# An antibody Fv against a MarR family regulator

The target is a DNA-binding MarR family transcriptional regulator from Sphingomonadales: MPEISLNLKLHIQLLKLTTLITQPMRDCVAKPHDLTIEDIKILICLIDHETLTGAEISELVAISPISASRSIASMIEKGWVKLRFDPNDRRRRPVVLTPKGLSVYRSLIPSMAGVADQLYAPFSDREKDFLHAAIKVILDSGIIHDS

The starting Fv, with each chain numbered sequentially: VH: EVQLQQSGAELVKPGASVKLSCTASGFDIAFPSVHWVKQRPEQGLEWIGRINLILDYKKYDPKFQGKATITADTSSNTAYLQLSSLTSEDTAVYYCARGYPFEYWGQGTTLTVSS VL: DIVLTQSQKFMSTSVGDRVSVTCKASQNIEDDLAWYQQKPGQSPKALIYSASSRHSGVPDRFTGSGSGTDFTLTISNVQSEDLAEYFCQQGYSGIPTFGGGTKLEIK

Folding the sequences together gives this model.
């Protein structure tokens, strides 16, 4: 029987981690504010004063185009985001954050920071820097980019 | 308390490349975006582009595509602007800025391209 | 591209006066307009965002107004330290552009 390699063991654990690490954000942040995780990801993407299409949002936050479109439509209905006109491409409809959407994002910050503090407080600053670097190596790998 | 410290003046020959730096203190360079802006006395202010390290996102004004490359390094808390194939049109003061609207500006780096 | 036009390149005024710097956008940009002050030899300083919101630490004598295509920065009770160049900037399109600037001289 072939042994599971160290790399495969690591990947199996990371798959479990990525699934479980979402639960505190859902329970402590999303649900109390009547949001989805997708809504939070889109708000974070737009808070930097970005004017992004639904396709650009889908790519940046790594959610499906269908999920992005559904969340954006819901957020438009709630008045959190709106569509703009792109003078350089009439087919392009950028999504922008409204003042109400900014207020919603700001109301999430204490809860999001609380979840992050509990998850990452056990690590030193050096260990957090190492984690950032490791994540970047994986994200930059050819297997992710060359799909 | 929030400061952006830029690298010193550069004198370079046409055709060379240069890499300018912008080191943040009082905040994390990774988020929100760091922007680069070019200023020439007669042509005014021109936005070059931005980088957001958390979202792994870069955006450039099309006029600077192929001319400018923006990078950043979280371990040194520093953003970089690389300019390639330098010409006299690249002679300018270059600023890094943080936030939107640009609330915090570096002191500027003078680049002179001279044969 | 969204073009911002500051029709007056130079303005001259006296301490205590009221002066208005104008900025016209080539299209409706809602209220997504900022104003900057740049004193000689210095980097730009943010004054106004969202057309009319004053940045922290900016004196009350600086007032932004307008929406859509026509915007104004008003400096009431001009002081000698207000000698600077003033720029407008839009962010509506996601590619920021700047006005050509207005240099304010104090007699």

All structures and changes in binding here are computed, not measured.

## The light chain at R84 and the heavy chain at D48–E50

Round 1 makes L:D32E, where the aspartate forms a salt bridge with R84 (H: and L: mark the antibody chains; unprefixed residues are the target's). The short version: likely worse binding. Glutamate keeps the bridge and packs against R84, but L:S93 loses its backbone hydrogen bond to T51. The longer side chain may nudge the neighbouring loop.

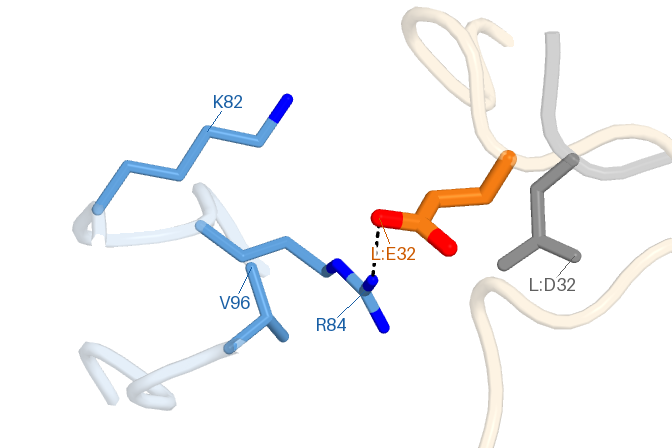
L:D32E near K82, R84 and V96, with the old side chain gray, the new one orange and target residues blue. The close-ups each come from a single predicted structure, whose polar contacts are dashed; some don't hold up in repeat predictions, and the text doesn't count them.

Round 2 combines H:R50A, H:Y57F and H:Y100F. H:R50 forms salt bridges with D48 and E50, H:Y57 lies against E50, L52 and L60, and H:Y100 against H49. If these mutations are made, binding is likely to be far poorer. No reliable complex emerges. Losing the arginine's charge is a plausible cause, though both tyrosine hydroxyls go too.

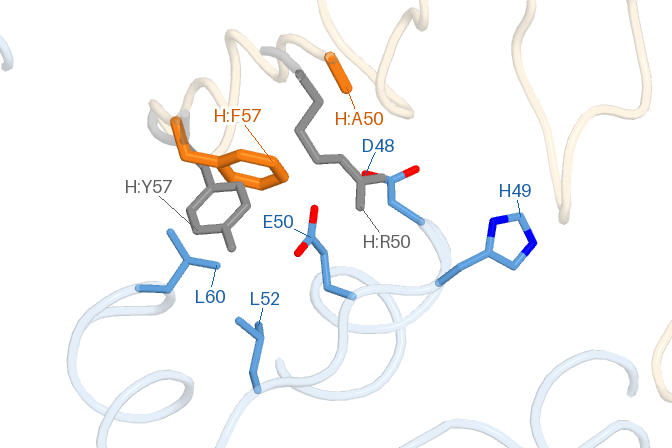
H:Y57F and H:R50A near D48, H49, E50, L52 and L60.

Round 3 tries L:L33V, at a residue with no lasting target contact. The prediction: no change in binding. Valine also stays clear of the target, and the loss of backbone bonds from L:S93 and L:G94 to T51 carries no evident cost.

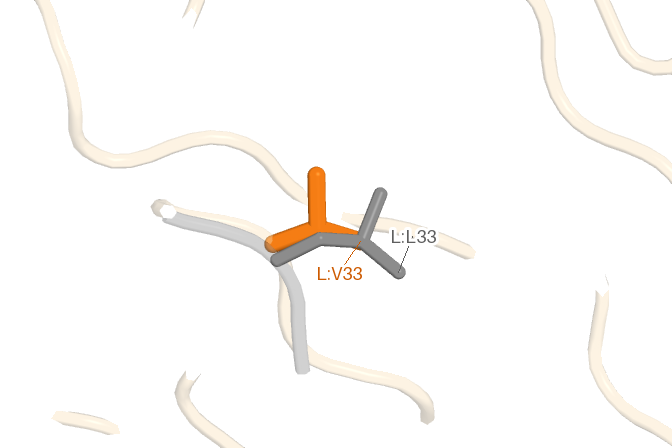
L:L33V, with no target residue close enough to draw.

## CDR-H2 and its neighbours

Round 4 pairs H:N52H with H:D56E. The asparagine hydrogen-bonds to D48, while the aspartate sits near the like-charged D140. In short, likely better binding, and the pair enters the parent sequence. H:H52 only grazes I44, but H:E56 forms a salt bridge with K136. The pose shifts, bringing H:I29 onto I109 and H:P32 onto I47. Relieved repulsion and new packing may both help, though neither mutation is tested alone.

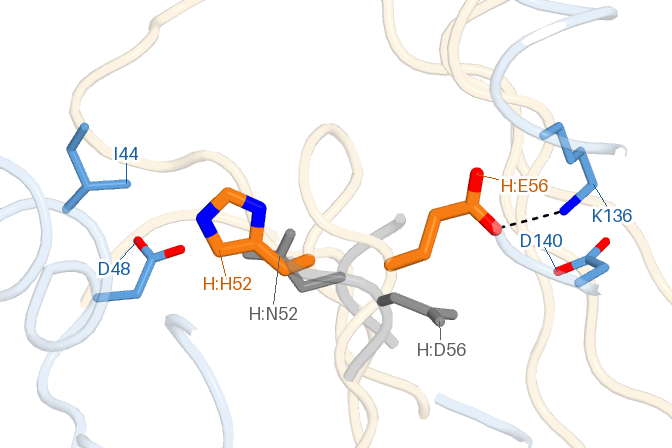
H:D56E and H:N52H near I44, D48, K136 and D140.

Round 5 makes H:Y57R, L:E30Y and L:Y92R. H:Y57 packs on L60 and bonds to its backbone, L:E30 pairs with K82, and L:Y92 holds R84 and the F85 backbone. With these mutations, binding is likely to be much poorer, and the model finds no convincing pose. Removing an acid and adding an arginine beside K82 and R84 probably mismatches that basic patch.

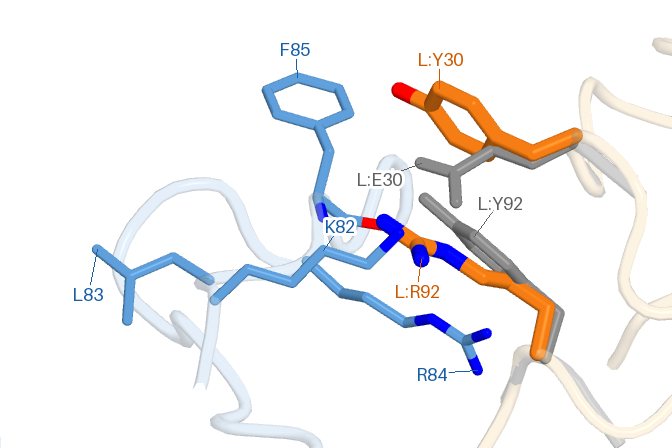
L:Y92R and L:E30Y, overlaid on the parent's pose, near K82, L83, R84 and F85.

Round 6 combines H:R50H and H:Y100Q, replacing the salt-bridge partner of E50 and a tyrosine that packs and hydrogen-bonds with H49. The prediction: a worse binder. H:H50 offers E50 only a hydrogen bond, H:Q100 keeps only the packing, and CDR-H1 loses contacts with I47, D48 and I109. A mostly neutral histidine may be a poor substitute for arginine here.

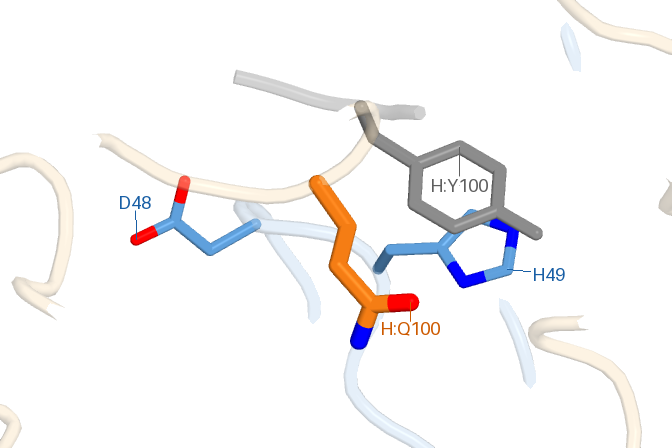
H:Y100Q near D48 and H49.

## CDR-H1 and the third loops

Round 7 brings H:A30V, H:F31R and L:Y92I. H:A30 brushes I47, D48, Y105 and R106, H:F31 rests on D48, and L:Y92 engages R84 and F85. The short version: likely no change. H:V30 packs against I47, Y105 and R106, and L:I92 against R84 and P87. However, H:R31 approaches the positive R106, and the L:E30–K82 bridge disappears, so gains and losses may cancel.

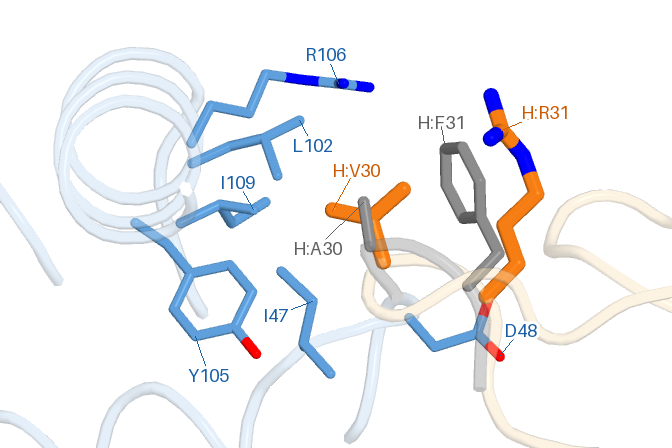
H:A30V and H:F31R near I47, D48, L102, Y105, R106 and I109.

Round 8 pairs H:S33P with H:Y100F. The serine hydrogen-bonds to D48 through both backbone and side chain, and the tyrosine bonds and packs with H49. If both are replaced, binding is likely to be far poorer. The new residues only pack, H:P33 on I47 and D48 and H:F100 on H49, and the pose moves. Proline has no backbone NH and neither residue has a hydroxyl, so lost hydrogen bonds probably matter.

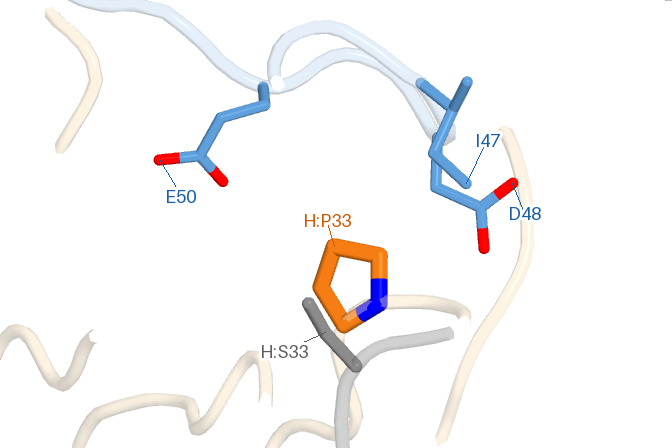
H:S33P near I47, D48 and E50.

Round 9 tests H:E103Q, where the glutamate has no stable target contact. The prediction: unchanged binding. Glutamine makes none either, suggesting that this charge matters little.

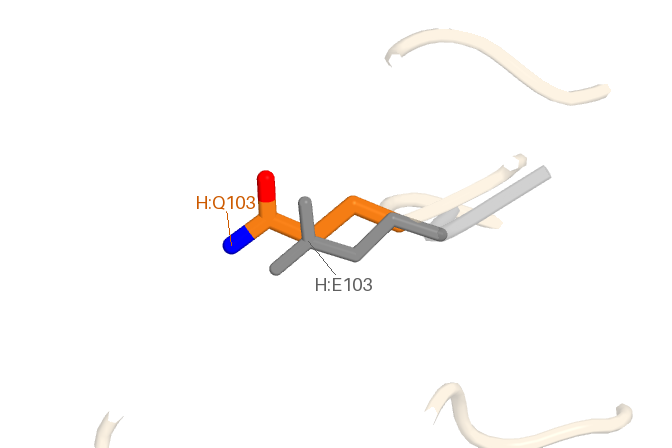
H:E103Q, with no target residue within drawing range.

Round 10 makes H:I29P, at the isoleucine resting on I109. In short, likely better binding, and proline joins the parent sequence. It keeps the I109 contact, while H:H52 gains a bond to the I44 backbone and H:L55 packs on I44 and C45. Proline may stiffen CDR-H1 in a shape that lets CDR-H2 settle closer.

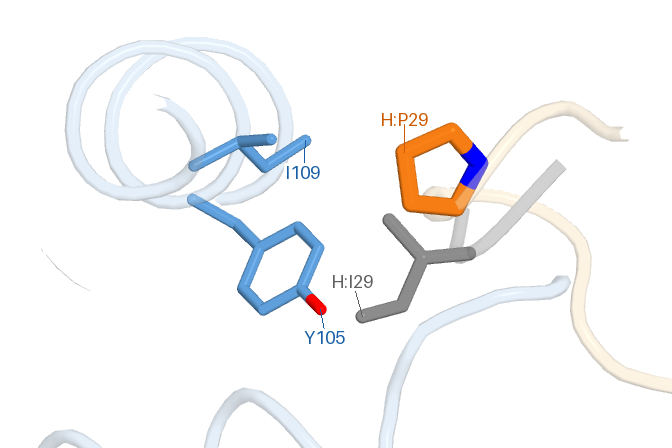
H:I29P near Y105 and I109.

Round 11 combines H:G99N, L:D32T and L:G94Q. The glycines only skim D48 and T51, respectively, while L:D32 forms its salt bridge with R84. With these mutations, binding is likely to be better, and all three are carried forward. H:N99 and L:T32 make little contact, but L:Q94 packs on T51 and hydrogen-bonds to its backbone, E56 and R92. Glutamine's amide can both donate and accept, which suits this mixed-charge site. It is the likeliest contributor, though it is not isolated.

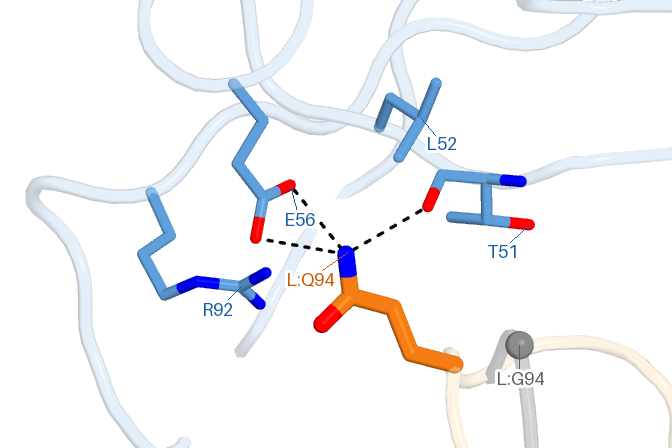
L:G94Q near T51, L52, E56 and R92.

## The aromatic contacts and the R106 edge

Round 12 pairs H:Y57R with H:P101A. The tyrosine now bonds to the C45 backbone and packs on L60, while the proline grazes H49. The prediction: a much worse binder. H:R57 keeps L60 and gains a salt bridge with E50, but H:H52, H:I54 and H:L55 all let go of I44. H:A101 has no steady contact. Arginine may displace CDR-H2, or removing proline may loosen CDR-H3.

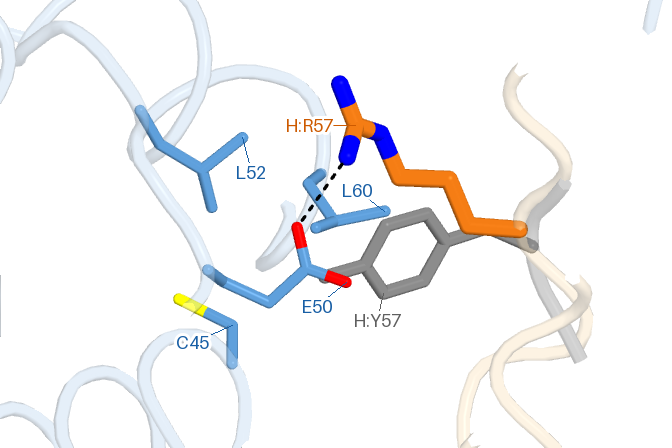
H:Y57R near C45, E50, L52 and L60.

Round 13 makes H:N99R, H:Y100N and L:Y92F. H:N99 lies lightly against D48, H:Y100 engages D48 and H49, and L:Y92 holds R84 and F85. The short version: likely no change. H:R99 comes near the like-charged R106, H:N100 bonds through its backbone to D48 and H49, and L:F92 keeps R84 but loses F85. The retained backbone bonds may explain the tolerance.

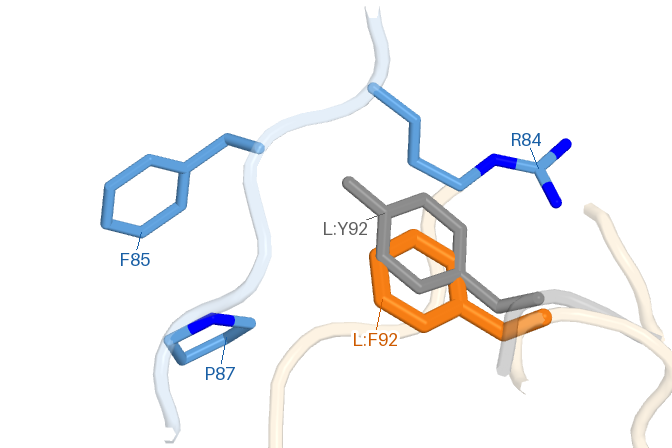
L:Y92F near R84, F85 and P87.

Round 14 tries H:D28M, at the aspartate paired with R106. If it is made, binding is likely to be far poorer. Methionine finds no lasting partner, H:A30 loses D48 and Y105, and H:F31 comes off D48. The salt bridge appears to anchor much of CDR-H1.

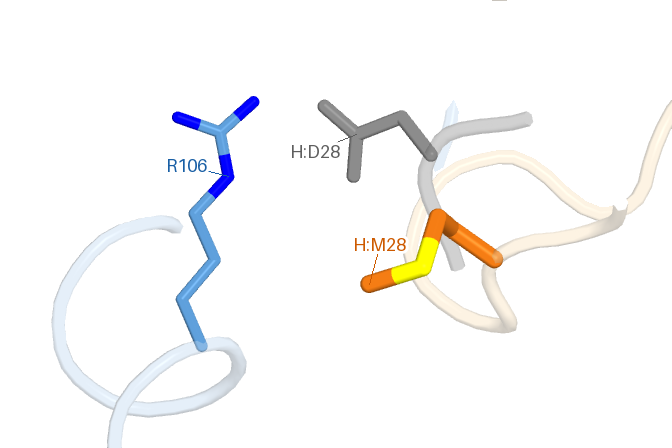
H:D28M near R106.

Round 15 makes H:Y57E, replacing the tyrosine that contacts C45 and L60. The prediction: no change in binding. Glutamate loses the C45 bond but still packs on L60, so neither the ring nor that bond seems essential.

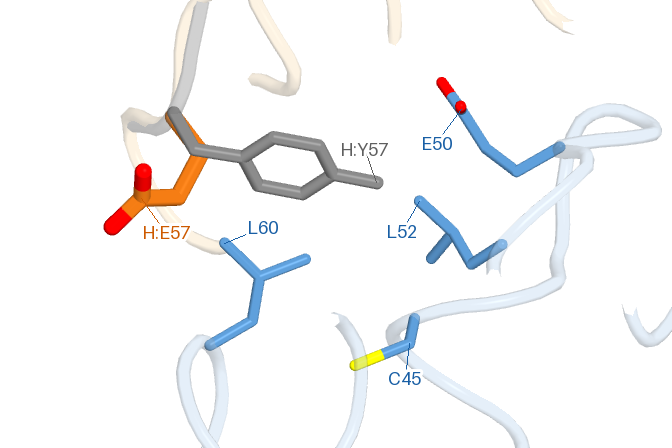
H:Y57E near C45, E50, L52 and L60.

## What the target wants

The best design comes from round 11, carries H:I29P, H:N52H, H:D56E, H:G99N, L:D32T and L:G94Q, and is predicted to bind far better than the start: VH: EVQLQQSGAELVKPGASVKLSCTASGFDPAFPSVHWVKQRPEQGLEWIGRIHLILEYKKYDPKFQGKATITADTSSNTAYLQLSSLTSEDTAVYYCARNYPFEYWGQGTTLTVSS VL: DIVLTQSQKFMSTSVGDRVSVTCKASQNIEDTLAWYQQKPGQSPKALIYSASSRHSGVPDRFTGSGSGTDFTLTISNVQSEDLAEYFCQQGYSQIPTFGGGTKLEIK

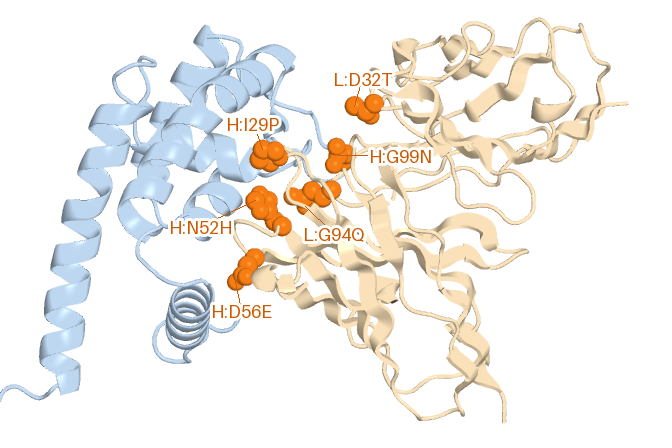
The final complex, with the target pale blue, the binder pale orange and side chains changed from the start as orange spheres.

The predictions favor an acid at H:28 facing R106 and proline at H:29 against I109, both supported by single mutations. Combined mutations suggest keeping arginine at H:50 for E50 and a backbone NH at H:33 for D48. In CDR-H2, they favor histidine at H:52 together with glutamate at H:56, which ends up bonding to H132. The modelled interface also places hydrophobic H:I54 and H:L55 against the I44–C45 patch.

On the light chain, the favored design has glutamine at L:94 reaching T51, E56 and R92, an acid at L:30 near K82, and a side chain at L:92 that packs on R84.

The predictions argue against removing the H:28 charge or lengthening L:32 to glutamate. Proline at H:33, arginine at H:57 and phenylalanine at H:100 are also suspect, although each appears only alongside other mutations.